User: The target is the ribonuclease toxin immunity protein CdiI from Gammaproteobacteria.

Target sequence: MSDNFRVVLDDKFLPVQVFFNAIPDRRFIDTLMAFESGSGAGFNDACCSFPGEEEFDEEPLTGVEFAIKDEKVVIGSQDFLWVLEKACKAYLDDYPSMADQIAELLPKIRAKVSSLI

Starting minibinder: DTNLTYTFDKKDGRAKIYYLDDDGKEIVYELSPDVSPRVIKFLKSMSKSKYDSKIVYIVLRFLLKKGKIKIIK

Modelled complex:
Amino acid sequence: MSDNFRVVLDDKFLPVQVFFNAIPDRRFIDTLMAFESGSGAGFNDACCSFPGEEEFDEEPLTGVEFAIKDEKVVIGSQDFLWVLEKACKAYLDDYPSMADQIAELLPKIRAKVSSLI
Amino acid sequence: DTNLTYTFDKKDGRAKIYYLDDDGKEIVYELSPDVSPRVIKFLKSMSKSKYDSKIVYIVLRFLLKKGKIKIIK
Repeated sequence: MSDNFRVVLDDKFLPVQVFFNAIPDRRFIDTLMAFESGSGAGFNDACCSFPGEEEFDEEPLTGVEFAIKDEKVVIGSQDFLWVLEKACKAYLDDYPSMADQIAELLPKIRAKVSSLI
Repeated sequence: DTNLTYTFDKKDGRAKIYYLDDDGKEIVYELSPDVSPRVIKFLKSMSKSKYDSKIVYIVLRFLLKKGKIKIIK
């Protein structure tokens, strides 16, 4: 059976892999814009959170947290950006006309994520 | 009221997933012995509480692609 995933990761990164594959195509660029602003996103039961988005009595995040309900994993900036670049490549296979916009966003996202982690 | 059931089959010593798809058809998966305890815990969670069907589908497709489950009917 052939499946088209944006990203395929090791089992320990299940919440990360699910998040990037859950982003609707029409929301992909908007999600990158949120990342540029240091904001996470949520789609169905899958979400991600950046440092600084913690609730009142939560522990500070030391990286980007991905969750499917209560199943959570936190990854660092290098892993986040590596996965993001893979997801962008897969998106561009389907939407090559968005290449210039993504090329503008990725360096800004890299700068933002590096400043927060 | 969930569309996924995790069970352990004592006859063959293998864990199974019974999944009811959107068309009402049942698909049965067998877990590979090398599935991590974290993934097993997550699959049990999906058996006990309702998750969005898109998320369940993505998880099952992912595990199929990694060879962590296989369809046995």

Advisor: Every structure and outcome described here is a model's prediction rather than an experimental measurement.

User: How does the binder mutation V39K affect the bound state?

Advisor: The bound state is predicted to be destabilised, so the starting design stays as the reference. V39, in the binder's first helix, rests against the target's D11. With lysine there, the model cannot place the binder reliably. A positive charge near an aspartate looks attractive, but the long side chain may not fit where the compact valine sits.

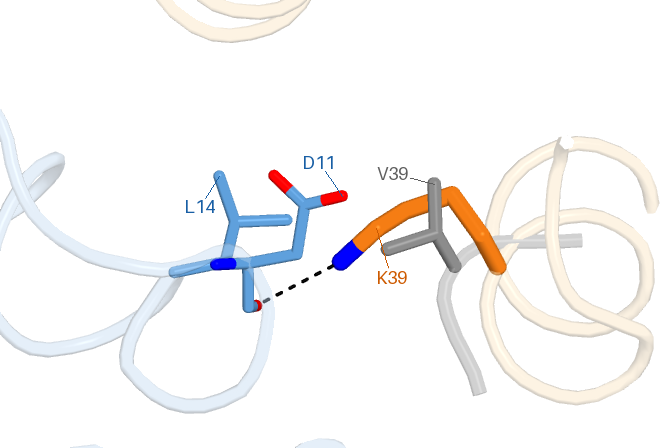
V39K beside the target's D11 and L14, with the old side chain in gray, the new one in orange and target residues in blue. The close-ups each come from a single predicted structure, whose polar contacts are dashed; a bond that most other predictions lack is treated as absent in the text.

User: Do R38L and Y51F together push affinity up or down?

Advisor: Up, by prediction, and this candidate becomes the reference. In the first helix, R38 forms a salt bridge with the target's E71, whereas L38 lies against the target's K12. In the loop between the helices, F51 keeps the tyrosine's packing on the target's I68 and K69 but drops its contact with D45. Both mutations remove polar groups, which may make these positions easier to bury, though neither can be credited separately.

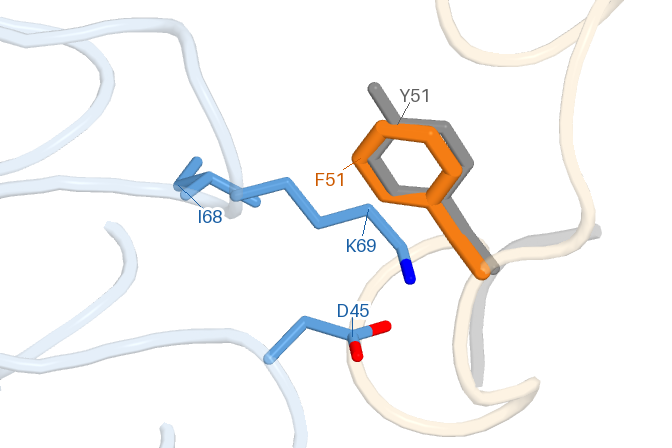
Y51F with the target's D45, I68 and K69.

User: Do K41A, F51Y and D52N make this a weaker binder?

Advisor: Yes, it is predicted to be weaker, and they are dropped. In the reference, K41 of the first helix forms a salt bridge with the target's E71. In the loop, F51 packs against target residues I68 and K69, while D52 hydrogen-bonds to N44 and, through its backbone, to D45. The candidate has no dependable bound arrangement. Tyrosine at 51 is compatible with the starting interface, so suspicion leans toward the other two mutations, but none is isolated.

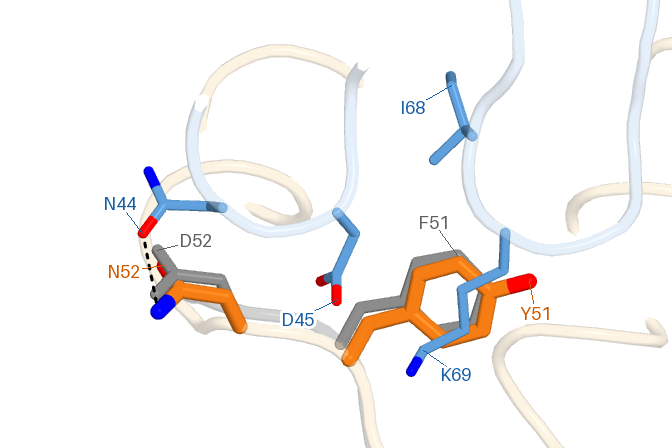
F51Y and D52N with the target's N44, D45, I68 and K69.

User: What is the impact of F62L on the bound state?

Advisor: It is greatly stabilised in the model, making this the new reference. F62, in the second helix, touches the target's F5, V8, L9, L14 and Q17. Leucine keeps F5 and Q17 and adds V18. Nearby, the binder's R61 gains a salt bridge to the target's D3, and the binder's K66 gains one to D11, plus a hydrogen bond to the L9 backbone. The smaller hydrophobic side chain probably lets the helix settle better, bringing its neighbours within reach of partners.

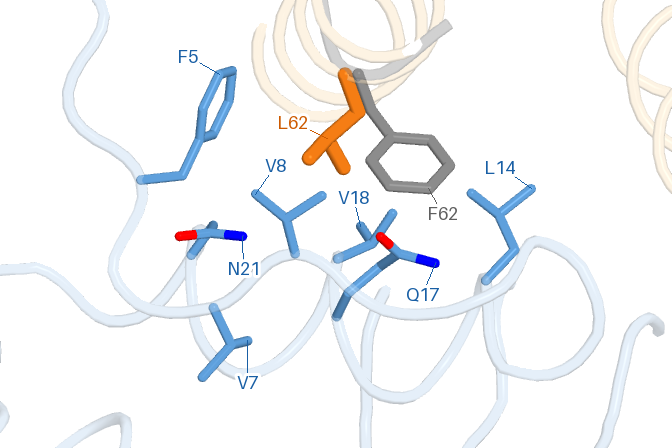
F62L among target residues including F5, V8, L14, Q17 and V18.

User: Which way does F42I move affinity?

Advisor: Up by a large predicted margin, and the reference now includes it. Isoleucine, in the first helix, keeps the ring's contacts with the target's L14, I68 and E71 and adds P15. The binder's L38 shifts from the target's K12 to P15, and the binder's S36 now touches K12 and makes a backbone hydrogen bond to D11. K66 loses the bonds it has just gained. This hydrophobic patch seems to suit an aliphatic side chain better than a bulky ring.

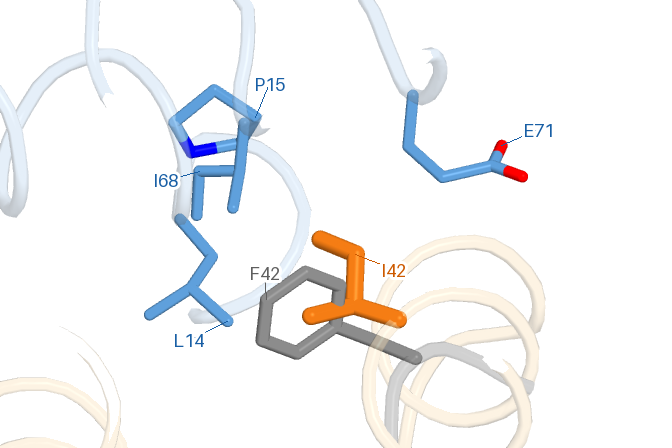
F42I with the target's L14, P15, I68 and E71.

User: Is binding weaker with S36T and V59G?

Advisor: Yes, far weaker in the prediction, so the reference stands. S36, in the loop before the first helix, contacts the target's D11 and K12, and V59, in the second helix, sits against the target's L14. With both mutated, no convincing complex emerges. Glycine removes that packing and tends to destabilise helices, which makes it the likelier cause, although threonine's extra methyl group could also interfere.

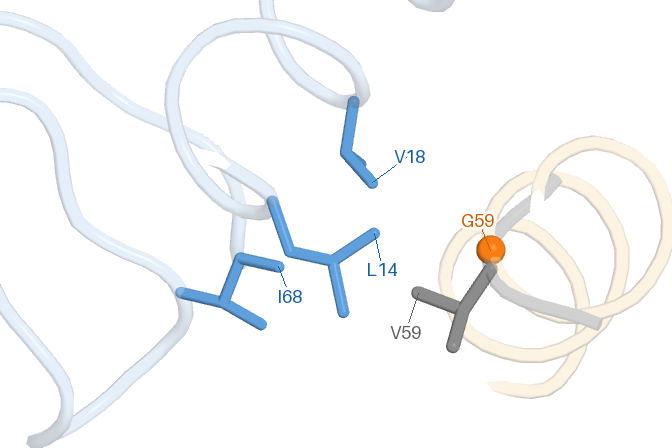
V59G with the target's L14, V18 and I68.

User: How would you characterise the effect of V35A, V39T and V59T on the bound state?

Advisor: It is computed to be stabilised, and all three carry forward into the reference. Loop position 35 only grazes the target's D11 with either residue. T39 keeps the valine's packing on the target's L14 and adds hydrogen bonds to both the side chain and the backbone of D11, as does the binder's S36. T59 packs on L14 as valine does, while the binder's L62 loses touch with L14 and K65 with the target's F5. Threonine offers a valine-like shape with a hydroxyl, so T39 is a plausible source of the gain, but it is not tested alone.

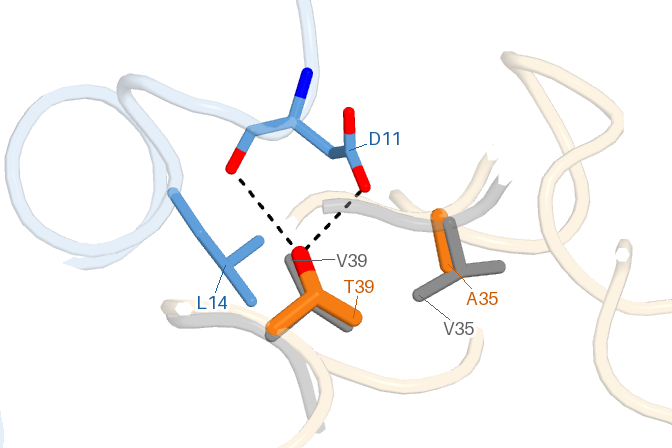
V39T and V35A with the target's D11 and L14.

User: Does affinity rise or fall with S36N and S49W?

Advisor: Neither, the model suggests, and the reference is retained. N36 keeps the backbone hydrogen bond to the target's D11 and the packing on D11 and K12, but loses the serine's side-chain hydrogen bonds. Loop position 49 merely brushes the target's K69, whether serine or tryptophan. The serine hydroxyl at 36 therefore looks dispensable, unless the tryptophan offsets its loss in a way the contacts do not show.

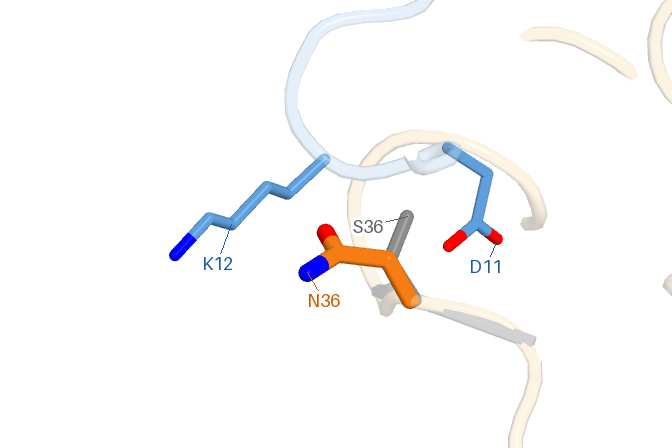
S36N with the target's D11 and K12.

User: Does S49Y weaken binding?

Advisor: No, predicted binding is essentially unchanged, and the mutation is not kept. Serine hardly reaches the target's K69, and tyrosine finds no lasting partner. With two different aromatic residues adding no real contact, this loop position appears to lie outside the working interface.

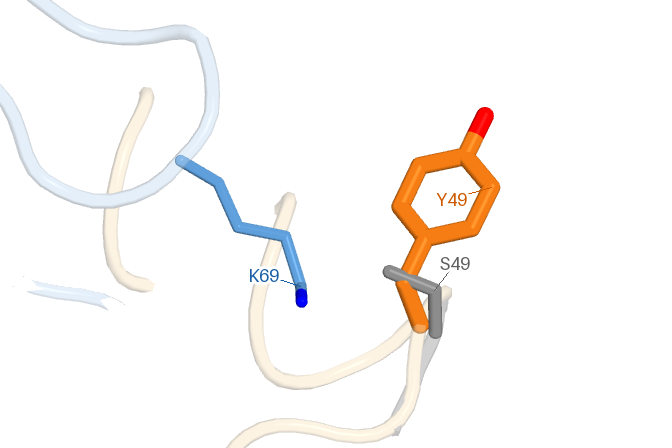
S49Y near the target's K69.

User: What do K50A, I58V and L63M do to the bound state?

Advisor: They are predicted to destabilise it, and the reference holds. A50 keeps the loop's backbone hydrogen bond to the target's K69, and M63, like leucine, packs against the target's L14. The clearest change is in the second helix, where I58 covers the target's V18, N21 and A22 but the shorter valine only skims V18 and N21. The binder's S36 also loses a hydrogen bond to the target's D11, while T39 packs closer to that aspartate. Reduced packing at 58 is the most natural explanation, though the mutations are not separated.

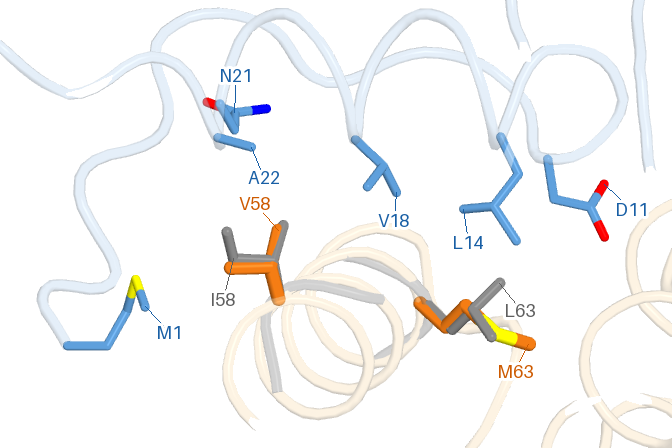
I58V and L63M with target residues including L14, V18, N21 and A22.

User: Does I42L send affinity up or down?

Advisor: Neither direction, going by the prediction, so I42 stays. Leucine retains the target's L14, I68 and E71 but misses P15, and the binder's L38 loses its contact with E71. Those losses have little apparent cost, so the earlier gain over phenylalanine probably reflects removing the ring more than touching P15.

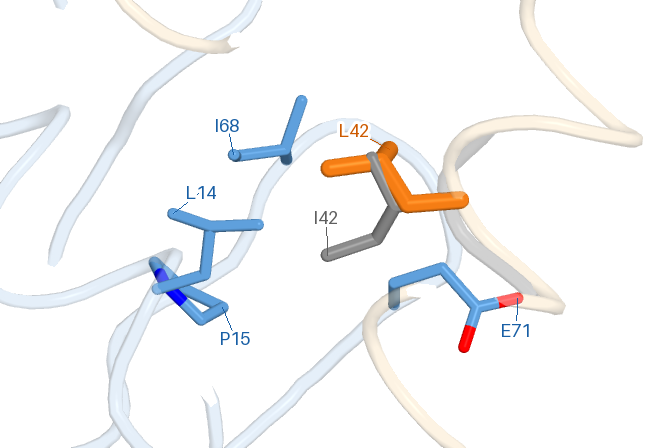
I42L with the target's L14, P15, I68 and E71.

User: Is the binder weaker with I42V and R61I?

Advisor: No, modelled binding is about the same, and the reference is unchanged. V42 also keeps the target's L14, I68 and E71 while missing P15, and the binder's T39 slips off L14. In the second helix, I61 gives up the arginine's salt bridge to the target's D3 but still packs on F5, now joined by the binder's I58 and K65. Either the salt bridge contributes little or the extra packing compensates.

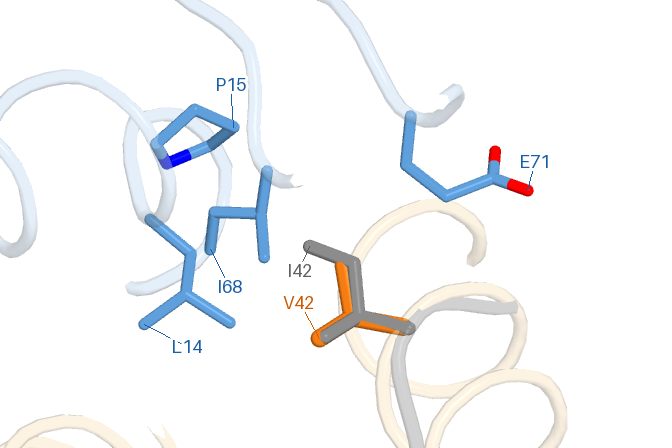
I42V with the target's L14, P15, I68 and E71.

User: How does the bound state respond to S36H and L38F?

Advisor: It is destabilised in the model, and neither is adopted. H36 keeps the backbone bond and packing at the target's D11 and K12 but lacks the serine's side-chain hydrogen bonds. F38 adds the target's K72 to the leucine's contacts with P15 and E71. The binder's K41 gains a salt bridge to E71, but T39 trades packing on the target's L14 for D11, and the binder's K68 loses its salt bridge to the target's D10. Since N36 lacks the same hydrogen bonds without evident harm, the bulk of one or both rings is a likelier problem.

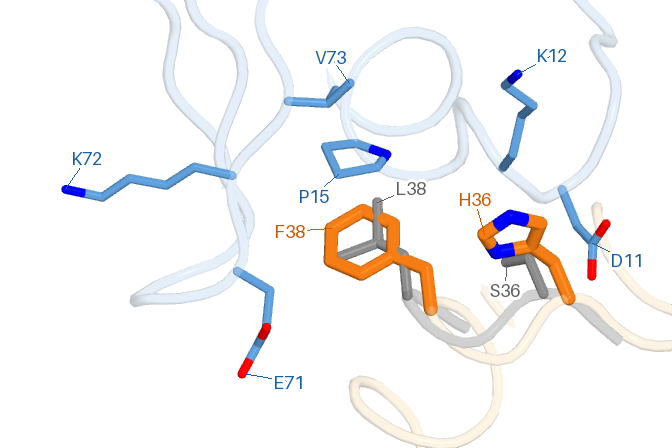
L38F and S36H with target residues including D11, K12, P15, E71 and K72.

User: Do L38G and K41F raise or lower affinity?

Advisor: They lower the predicted affinity, so the reference stays. L38 lies against the target's P15 and E71, whereas glycine scarcely reaches E71. F41 keeps the lysine's contact with E71 and adds the target's D70, and the binder's K65 picks up the target's F5. Glycine sacrifices packing and may loosen the first helix, while an aromatic ring is a poor partner for two acidic residues. Either could account for the decline.

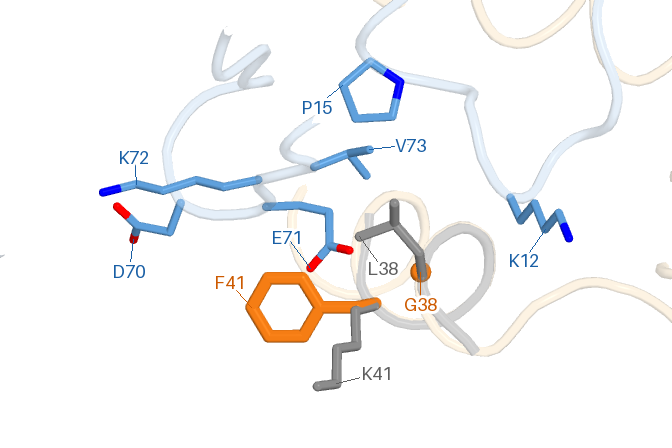
L38G and K41F with target residues including P15, D70 and E71.

User: Does K54Y make binding weaker?

Advisor: No, the prediction shows no real change, and K54 remains. In the reference this second-helix lysine makes only glancing contact with the target's N44, and tyrosine does the same with N21. The position seems too peripheral for this exchange to matter.

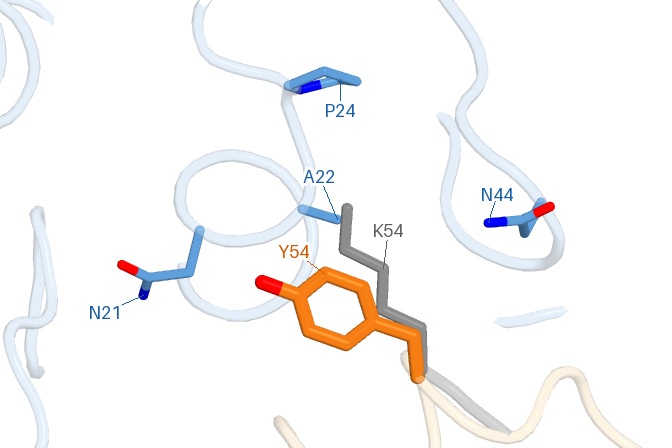
K54Y with the target's N21, A22, P24 and N44.

User: What effect does K50E have on the bound state?

Advisor: It is predicted to be practically unaltered, so the mutation is left out. Lysine and glutamate both hydrogen-bond to the target's K69 through the binder's backbone. Side-chain identity matters little for such a bond, which probably explains why reversing the charge is tolerated.

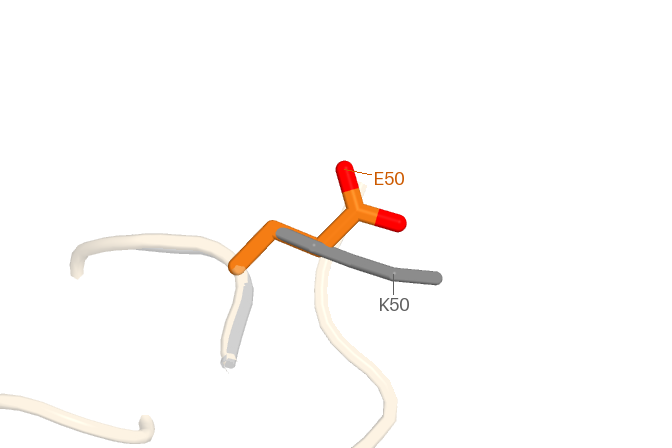
K50E, with no target residue close enough to be drawn.

User: Which design comes out best overall?

Advisor: The one carrying V35A, R38L, V39T, F42I, Y51F, V59T and F62L. It is predicted to bind far better than the start, with a confidently modelled interface.

Final sequence: DTNLTYTFDKKDGRAKIYYLDDDGKEIVYELSPDASPLTIKILKSMSKSKFDSKIVYITLRLLLKKGKIKIIK

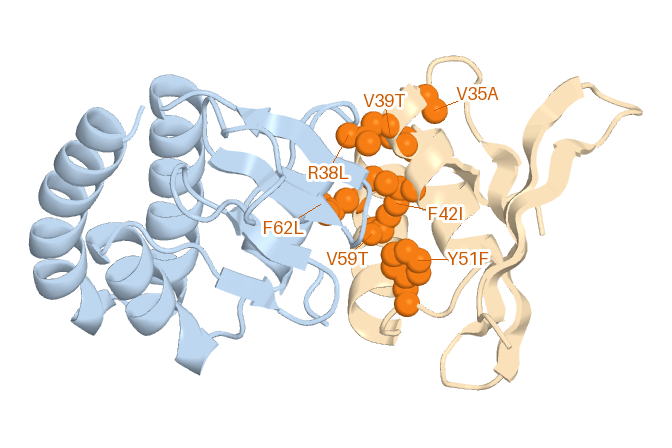
The whole final complex, with the target in pale blue, the binder in pale orange and the side chains that differ from the start as orange spheres.

User: What does this target want from a binder?

Advisor: The predictions favor medium-sized aliphatic side chains against the target's hydrophobic surface around F5, V8, L14, P15, V18 and I68. The clearest cases are leucine at binder position 62 and isoleucine at 42, where leucine or valine also appears acceptable. Around these, they favor L38, I58 and L63, with valine or threonine at 59.

At the target's D11, they favor compact hydrogen-bonding residues: threonine at binder position 39 and serine or asparagine at 36. The binder's central loop holds the target's N44, D45, I68 and K69 through F51, D52 and the backbone of residue 50, and K41 sits beside the target's E71. The side chains at 49, 50 and 54 appear to have more freedom.

The predictions argue against phenylalanine at 42 or 62 and lysine at 39. Less certainly, because the mutations come in groups, they discourage glycine at 38 or 59, a shorter residue at 58, and rings at 36, 38 or 41.